A binder for this site on BrxF, a P-loop-containing protein of the BREX-3 system from Bacillaceae, must cover exposed aromatic and aliphatic side chains while satisfying the charged and polar groups around them. The starting design is a helical minibinder of 64 residues. All structures and outcomes here are computed, and none has been checked by experiment.

Target sequence: MEDTLLYKIESELKSIHMRRHQLLFVVSESFNRDISFIAKQIGIPNINLNYELSKVLKNIPAKKRHRNVSNSLKQIVREKNSTILVIDHIEILYDPQLQQDPVALLEDISRNYTLIVSWSGKTNGENLVYADQDHVEYYKRDKTDGVILSQ

Starting binder: MKIKKDSDLGWMVRFVKDVAKKVGKKLEEKLEEASEEEFKKYVKIAERYMETEDEEILKEFEKV

Modelled complex:
């Protein structure tokens, strides 16, 4: 329910600035939820990372893209001119050509920015998983300093 | 998928799919069968939507 999720997000945001990693994962494995609606309700910027990062990376020679992901993402975040943001549609980060650890990347950025991140995969309450083990974009993080909000 | 994954155009597939979900299942299905020419048109429409947040732009997918 939209009101319940918004309430939970706002509740977590009250204390998130006290954390080393100001990172909140919103996990919904059973429905097609777009948290950009939440960004509008709170009045903060929203980043579709599949769009924003692909737009930057297409201008970088393919063999150099993996070296430029972190800096590109930091620039995208900085250019929003806000210390708090919603990031959704992060699937590009799982692309093997980019050679990224998506959660580690987001943790690093969340030291200076509050990030509300939509996670389209699964969680057991502690871990973050995307795709099946057979998939080339499979990703599993056993534990994160970020807060996991699941429904 | 007819679009080569490691091409410049292939890098746009994920975000075009994100936009297609907002339009509906019929577009998602058409996207899977799209030619390169059709996909380029979808990319331009999706880019305009992302830059303007104008929901009326989504109707343009019907014309491809």
């Amino acid at each position: 329910m939209e009101d319940t999720l918004l309430y939970k997000i706002e509740s977590e945001l009250k204390s998130i600035h006290m954390r080393r990693h100001q990172l909140l994962f919103v996990v919904s494995e059973s429905f097609n939820r777009d948290i950009s609606f939440i960004a509008k309700q709170i009045g903060i910027p929203n980043i579709n990372l599949n769009y924003e990062l692909s737009k930057v990376l297409k201008n970088i020679p393919a063999k150099k893209r993996h070296r430029n992901v972190s800096n590109s993402l930091k620039q995208i975040v900085r250019e929003k001119n806000s210390t708090i943001l919603v990031i959704d549609h992060i699937e590009i980060l799982y692309d093997p050509q980019l050679q990224q650890d998506p959660v580690a990347l987001l943790e690093d950025i969340s030291r200076n920015y509050t990030l509300i991140v939509s996670w389209s995969g699964k969680t057991n309450g502690e871990n973050l998983v995307y795709a099946d083990q057979d998939h080339v974009e499979y990703y599993k993080r056993d534990k994160t300093d970020g807060v996991i909000l699941s429904q | 998928m007819k679009i080569k994954k490691d091409s410049d155009l292939g890098w746009m597939v994920r975000f075009v799919k994100d936009v297609a979900k907002k339009v509906g299942k019929k577009l998602e299905e058409k996207l899977e069968e799209a030619s390169e020419e059709e996909f380029k048109k979808y990319v331009k429409i999706a880019e305009r939507y992302m830059e303007t947040e104008d929901e009326e732009i989504l109707k343009e997918f019907e014309k491809v």

The binder's first helix lies across the site, flanked by contacts from the preceding loop and the third helix. Each candidate carries mutations in the binder and is compared with its parent, the best design so far.

## Candidate 1

The mutation is D to M at position 18, in the first helix, where aspartate hydrogen-bonds to target N48, N50 and H89. The variant is likely to bind far less avidly than the parent. Methionine rests against N48 and H89 without those bonds, suggesting that this polar patch needs a hydrogen-bonding partner.

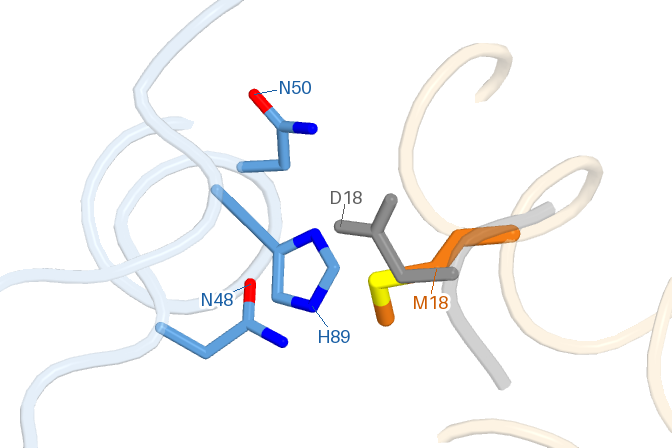
D to M at position 18 beside target N48, N50 and H89, with the old side chain gray, the new one orange and target residues blue, as in all close-ups. Only one of the repeated predictions is pictured each time, with dashes for its possible hydrogen bonds; the text follows the consensus of the predictions, so the two can differ.

## Candidate 2

D to F at position 18 replaces the same aspartate, and E to A at position 47 removes a third-helix salt bridge to target K58. Predicted binding trails the parent's by a wide margin. No reliable bound structure emerges, and either loss of polar pairing could be responsible.

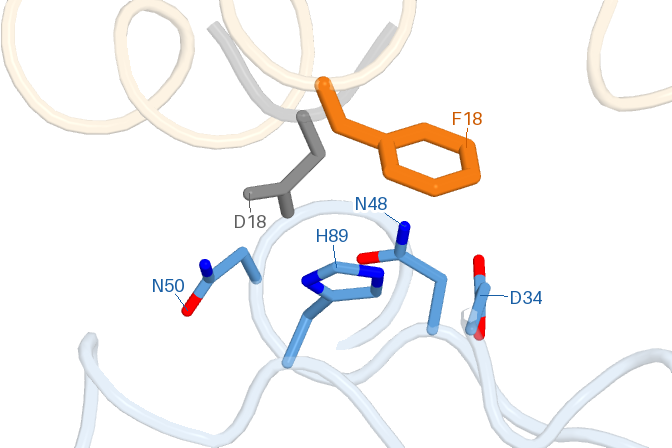
D to F at position 18, with target D34, N48, N50 and H89.

## Candidate 3

D to Q at position 8 alters a loop residue paired with target R65, and F to Y at position 15 alters a first-helix ring lying against target N50 and Y51. The predicted effect on binding is flat, and the parent stays. Q8 only grazes target K58, while Y15 keeps the ring's contacts and adds target S54. The salt bridge seems dispensable, unless the two effects cancel.

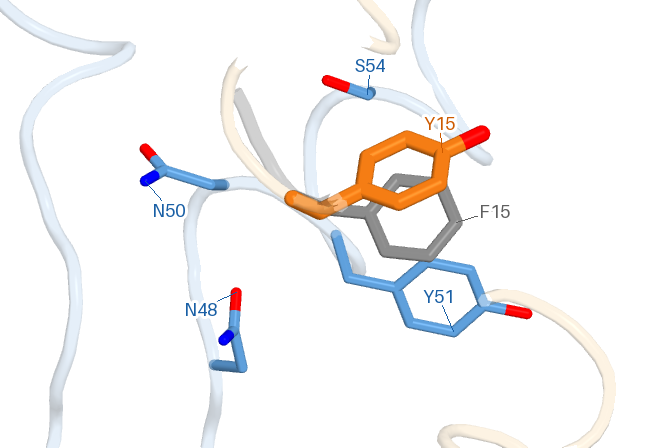
F to Y at position 15, with target N48, N50, Y51 and S54.

## Candidate 4

F to W at position 15 enlarges that ring, and M to V at position 50 shortens a third-helix residue touching target N48 and Y51. The variant is expected to bind much less avidly than the parent. Both new residues keep their partners, so their contacts do not explain the drop. Binder R14 and D18 lose touches with target D95 and N48, respectively, perhaps reflecting a shifted helix.

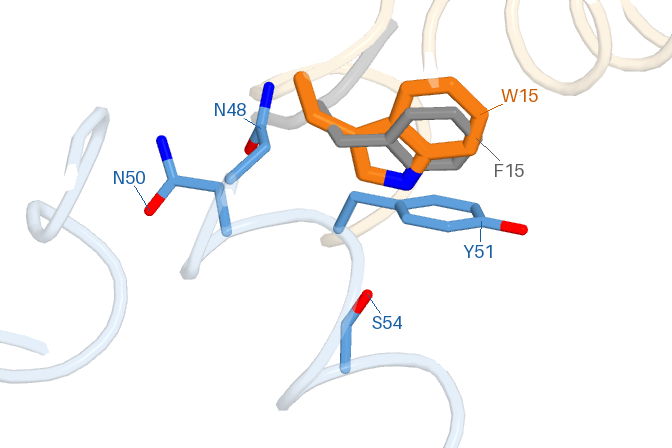
F to W at position 15, with target N48, N50, Y51 and S54.

## Candidate 5

K to H at position 21 and K to Q at position 22 replace first-helix lysines, one brushing target N32 and the other salt-bridged to target D34. Modelled binding falls short of the parent's. Neither replacement holds a steady contact, and the lost charge pair may contribute.

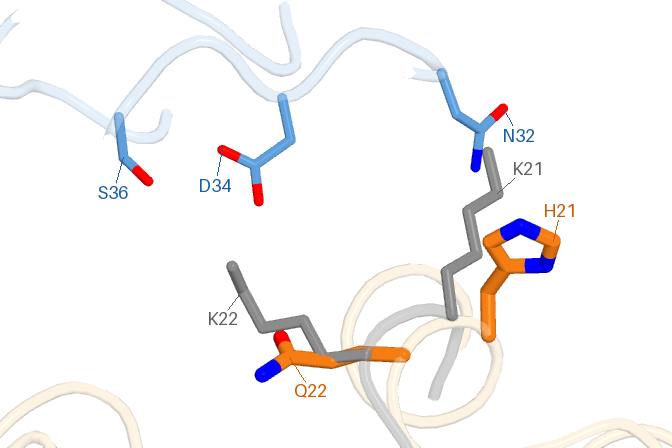
K to H at position 21 and K to Q at position 22, with target N32, D34 and S36.

## Candidate 6

D to N at position 6 neutralizes a loop residue that skims target Q97, while D to E at position 18 lengthens the acid bonded to target N48, N50 and H89. The prediction is that binding is sharply down. The complex cannot be modelled with confidence. Side-chain length may matter at 18, but that mutation is not tested alone.

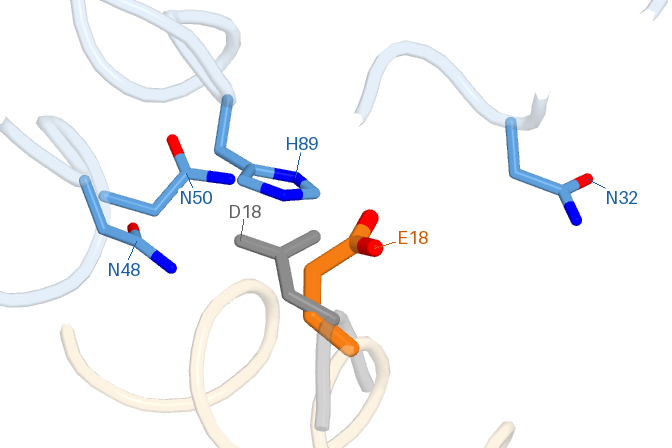
D to E at position 18, with target N32, N48, N50 and H89.

## Candidate 7

F to L at position 15 removes the ring against target N50 and Y51, and E to W at position 53 enlarges a loop residue glancing off target K40. The variant is likely to bind far more weakly than the parent. L15 retains only target Y51, and W53 hardly reaches target S36 and N46. Leucine may cover this surface less well than a flat ring, though W53 could share the blame.

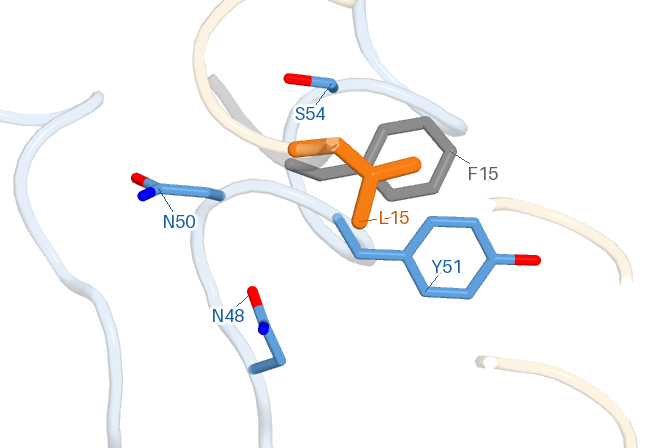
F to L at position 15, with target N48, N50, Y51 and S54.

## Candidate 8

The mutation is R to K at position 14. This first-helix arginine lies against target N50, E91, I92 and D95 and forms salt bridges with D95 and E137. Computed binding trails that of the parent. Lysine keeps the bridge to E137 but loses D95, so arginine's broad guanidinium group probably spans these acids better.

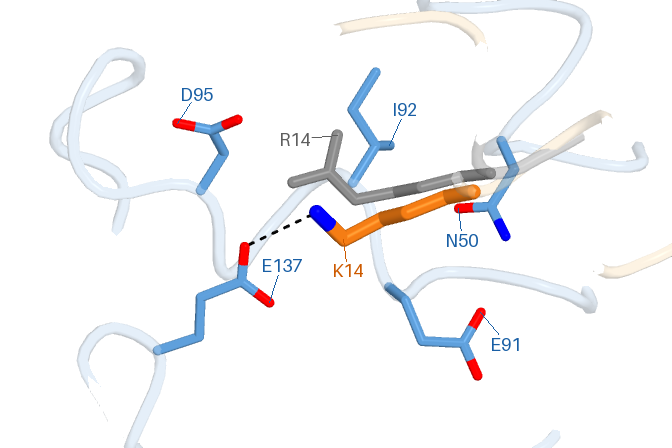
R to K at position 14, with target N50, E91, I92, D95 and E137.

## Candidate 9

K to L at position 5 removes a loop lysine paired with target D95 and E137, and D to E at position 18 again extends the acid facing target N48, N50 and H89. Predicted binding is steeply down. L5 finds no stable partner, whereas E18 keeps the hydrogen bonds, and binder K22 parts from target D34. Lost charge pairs or a helix displaced by the longer acid could account for this.

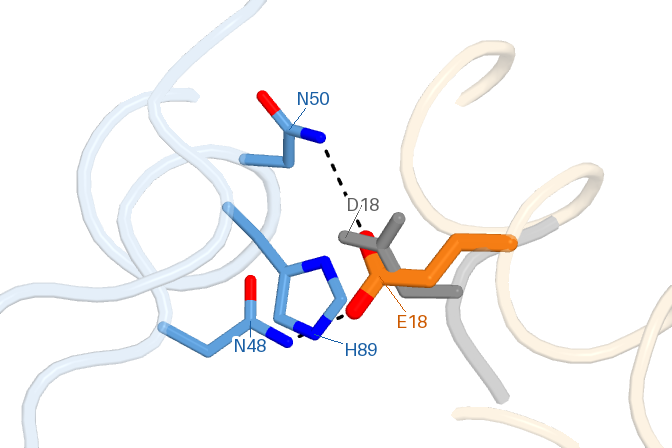
D to E at position 18, with target N48, N50 and H89.

## Candidate 10

M to H at position 50 and E to Y at position 51 both alter the third helix. The methionine touches target N48 and Y51, while the glutamate hydrogen-bonds to target Y51 and pairs with target K55. The variant is expected to bind more avidly than the parent and becomes the new parent. Both new rings lie against target Y51, and the binder's tyrosine hydrogen-bonds to it and to K55. Aromatic packing may underlie the gain, which comes although binder D18 loses its bond to target N48.

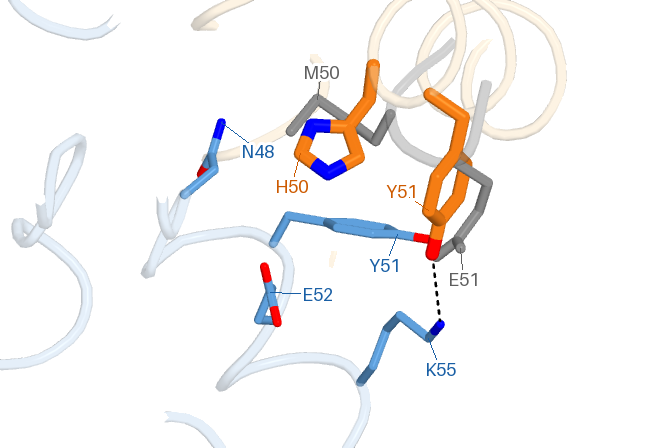
E to Y at position 51 and M to H at position 50, with target N48, Y51, E52 and K55.

## Candidate 11

Y to E at position 51 reverts the residue now bonded to target Y51 and K55. Modelled binding resembles that of the parent, which is retained. Glutamate makes only faint contact with target Y51, suggesting that binder H50 supplies much of the preceding gain.

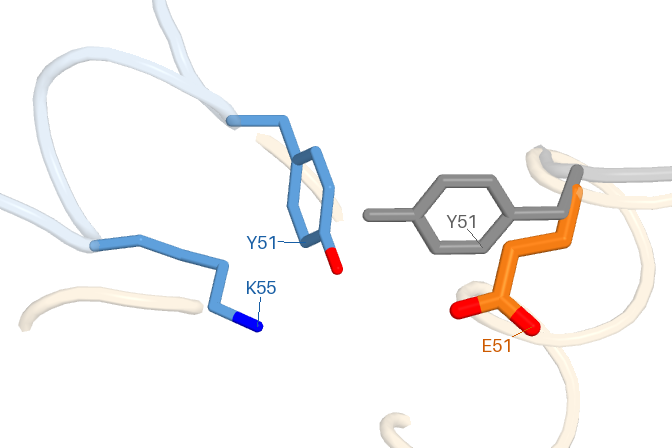
Y to E at position 51, with target Y51 and K55.

## Candidate 12

L to Y at position 9 changes a loop residue with no lasting target contact, and M to F at position 12 changes a first-helix residue against target Y51, K55 and K58. The call from the prediction is that binding is up, and both mutations are carried forward. F12 keeps those partners and adds target S54, while Y9 brushes K58. A rigid ring plausibly fits well among the tyrosine and the lysines' aliphatic stems, though neither mutation is isolated.

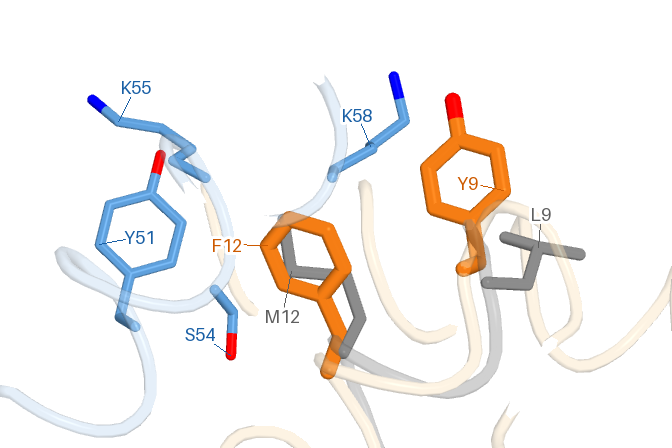
M to F at position 12 and L to Y at position 9, with target Y51, S54, K55 and K58.

## Candidate 13

D to E at position 18 lengthens the acid bonded to target N50 and H89, and H to L at position 50 removes a ring against target Y51. The variant is likely to bind much less avidly than the parent. No dependable binding geometry is found. Glutamate at 18 has now fared poorly with different companion mutations, making it the likelier cause.

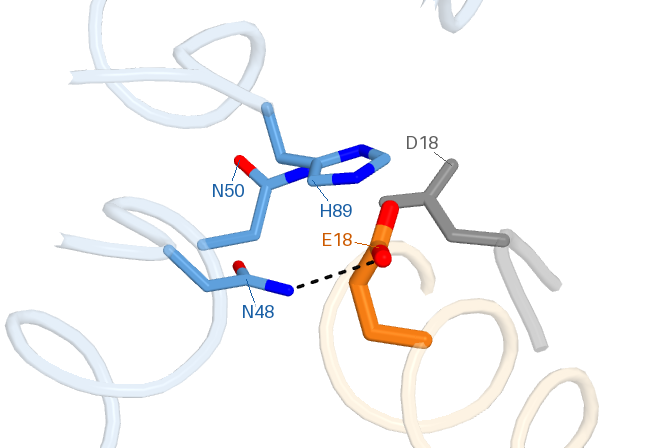
D to E at position 18, with target N48, N50 and H89.

## Candidate 14

F to V at position 12 shrinks the residue against target Y51, S54, K55 and K58, and K to Y at position 22 replaces a lysine now only near target D34. Predicted binding lags far behind the parent's. The binder's placement is uncertain. Valine may be too short to fill the ring's space, although Y22 could also contribute.

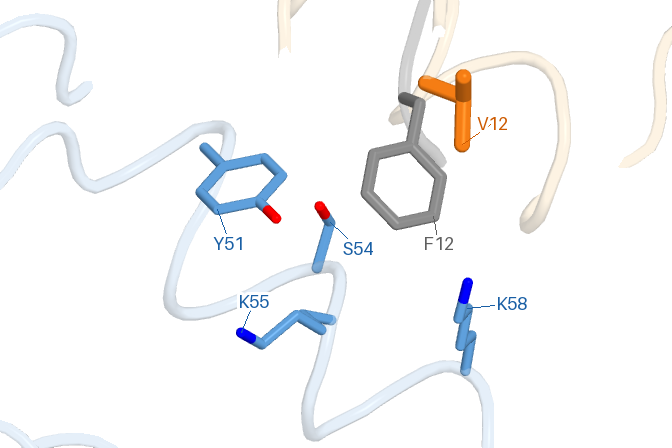
F to V at position 12, with target Y51, S54, K55 and K58.

## Candidate 15

K to I at position 5 removes a salt bridge to target D95, and R to N at position 14 replaces the arginine bridging target D95 and E137. Computed binding is down by a large margin. I5 meets target Q97, and N14 touches only target N50 and E91. Leaving the acidic patch without these positive partners is the probable cost.

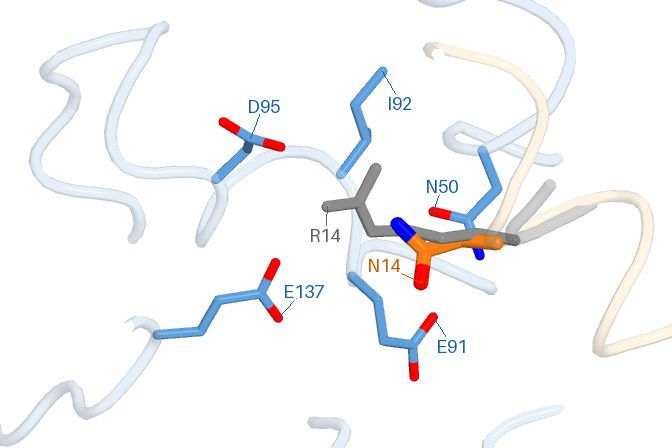
R to N at position 14, with target N50, E91, I92, D95 and E137.

## Candidate 16

Y to W at position 51 enlarges the ring bonded to target Y51 and K55. The variant is expected to bind about as well as the parent, which stays. Tryptophan keeps the packing and hydrogen bond with target Y51 but loses K55, again suggesting a tolerant position.

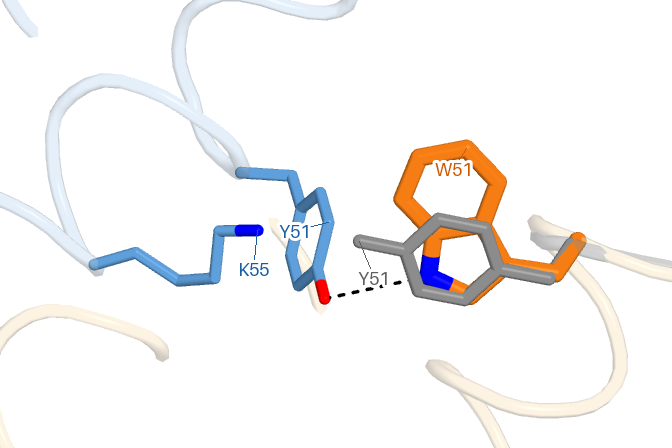
Y to W at position 51, with target Y51 and K55.

## Candidate 17

The mutation is W to P at position 11, near the start of the first helix. Tryptophan lies against target S54, L57, R65, I92, D95, Q97 and L98, with a backbone hydrogen bond to S54. Predicted binding surpasses that of the parent, and proline is carried forward. It keeps the backbone bond and the packing on S54, L57 and R65. Binder K5 and S7 gain backbone hydrogen bonds to R65, while K5 gives up target D95. Proline suits a helix's first turn, and its small ring may let the loop settle closer.

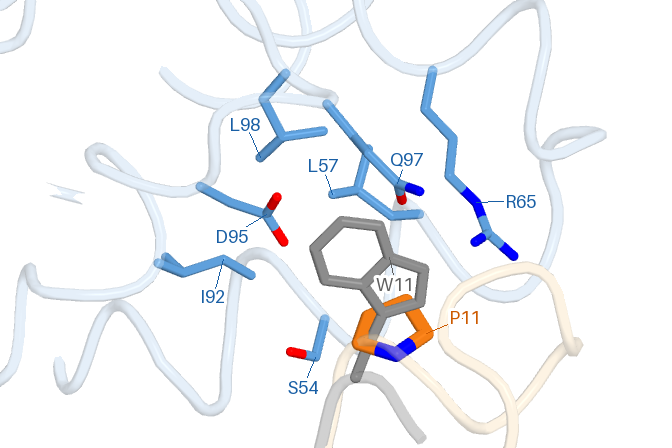
W to P at position 11, with target S54, L57, R65, I92, D95, Q97 and L98.

## Candidate 18

S to R at position 7 changes a loop residue with a backbone bond to target R65, and R to E at position 14 reverses the charge facing target D95 and E137. The prediction has binding heavily down. No trustworthy complex results. Repulsion is plausible at both places, with E14 among acids and R7 near another arginine.

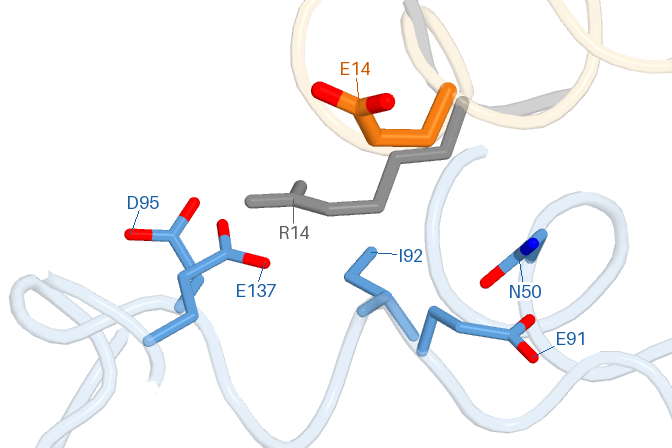
R to E at position 14, laid onto the parent's pose, with target N50, E91, I92, D95 and E137.

## Candidate 19

Y to E at position 9 replaces a ring now resting on target K58, and F to Y at position 12 adds a hydroxyl to the ring against target Y51, S54, K55 and K58. The variant is likely to bind far less avidly than the parent. Its bound arrangement is unresolved, so lost packing at 9 and a poorly accommodated hydroxyl at 12 remain conjectures.

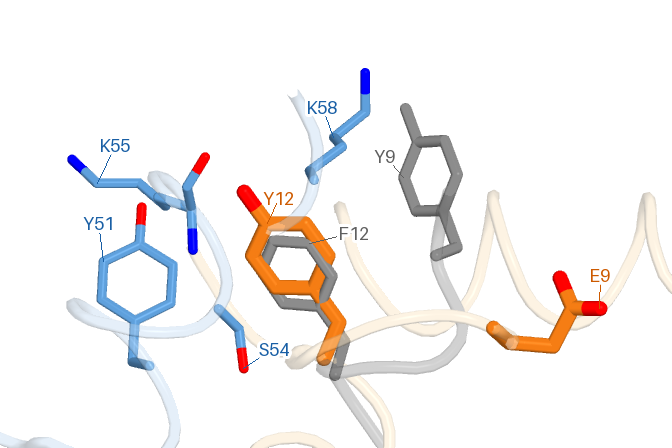
F to Y at position 12 and Y to E at position 9, laid onto the parent's pose, with target Y51, S54, K55 and K58.

## What the target favors

The best design is candidate 17, which differs from the start by Y9, P11, F12, H50 and Y51. Its interface is modelled with confidence, and it is predicted to bind far better than the starting design.

Final binder: MKIKKDSDYGPFVRFVKDVAKKVGKKLEEKLEEASEEEFKKYVKIAERYHYTEDEEILKEFEKV

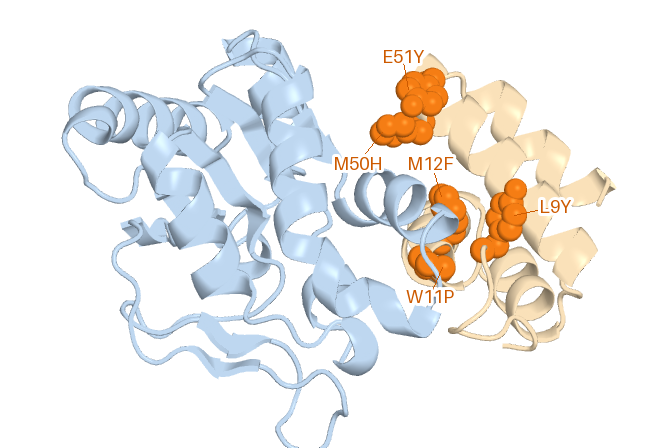
The final complex, with the target pale blue, the binder pale orange and side chains that differ from the start as orange spheres.

The predictions favor two polar anchors on the binder's first helix: arginine at 14 for target D95 and E137, and aspartate at 18 for target N50 and H89, even with target E91 nearby. They also favor rings along the target helix bearing Y51, S54, K55 and K58, namely phenylalanine at 12, phenylalanine or perhaps tyrosine at 15, histidine at 50 and possibly tyrosine at 9. Proline at 11 is preferred to tryptophan, with the preceding loop's backbone bonded to target R65. Binder position 51 accepts tyrosine, tryptophan or glutamate.

The predictions argue against replacing binder R14 or D18, even with like charges. Valine or tyrosine at 12, leucine or tryptophan at 15, and loss of the lysine at 5 or 22 also accompany weaker predicted binding, though each is seen only alongside another mutation.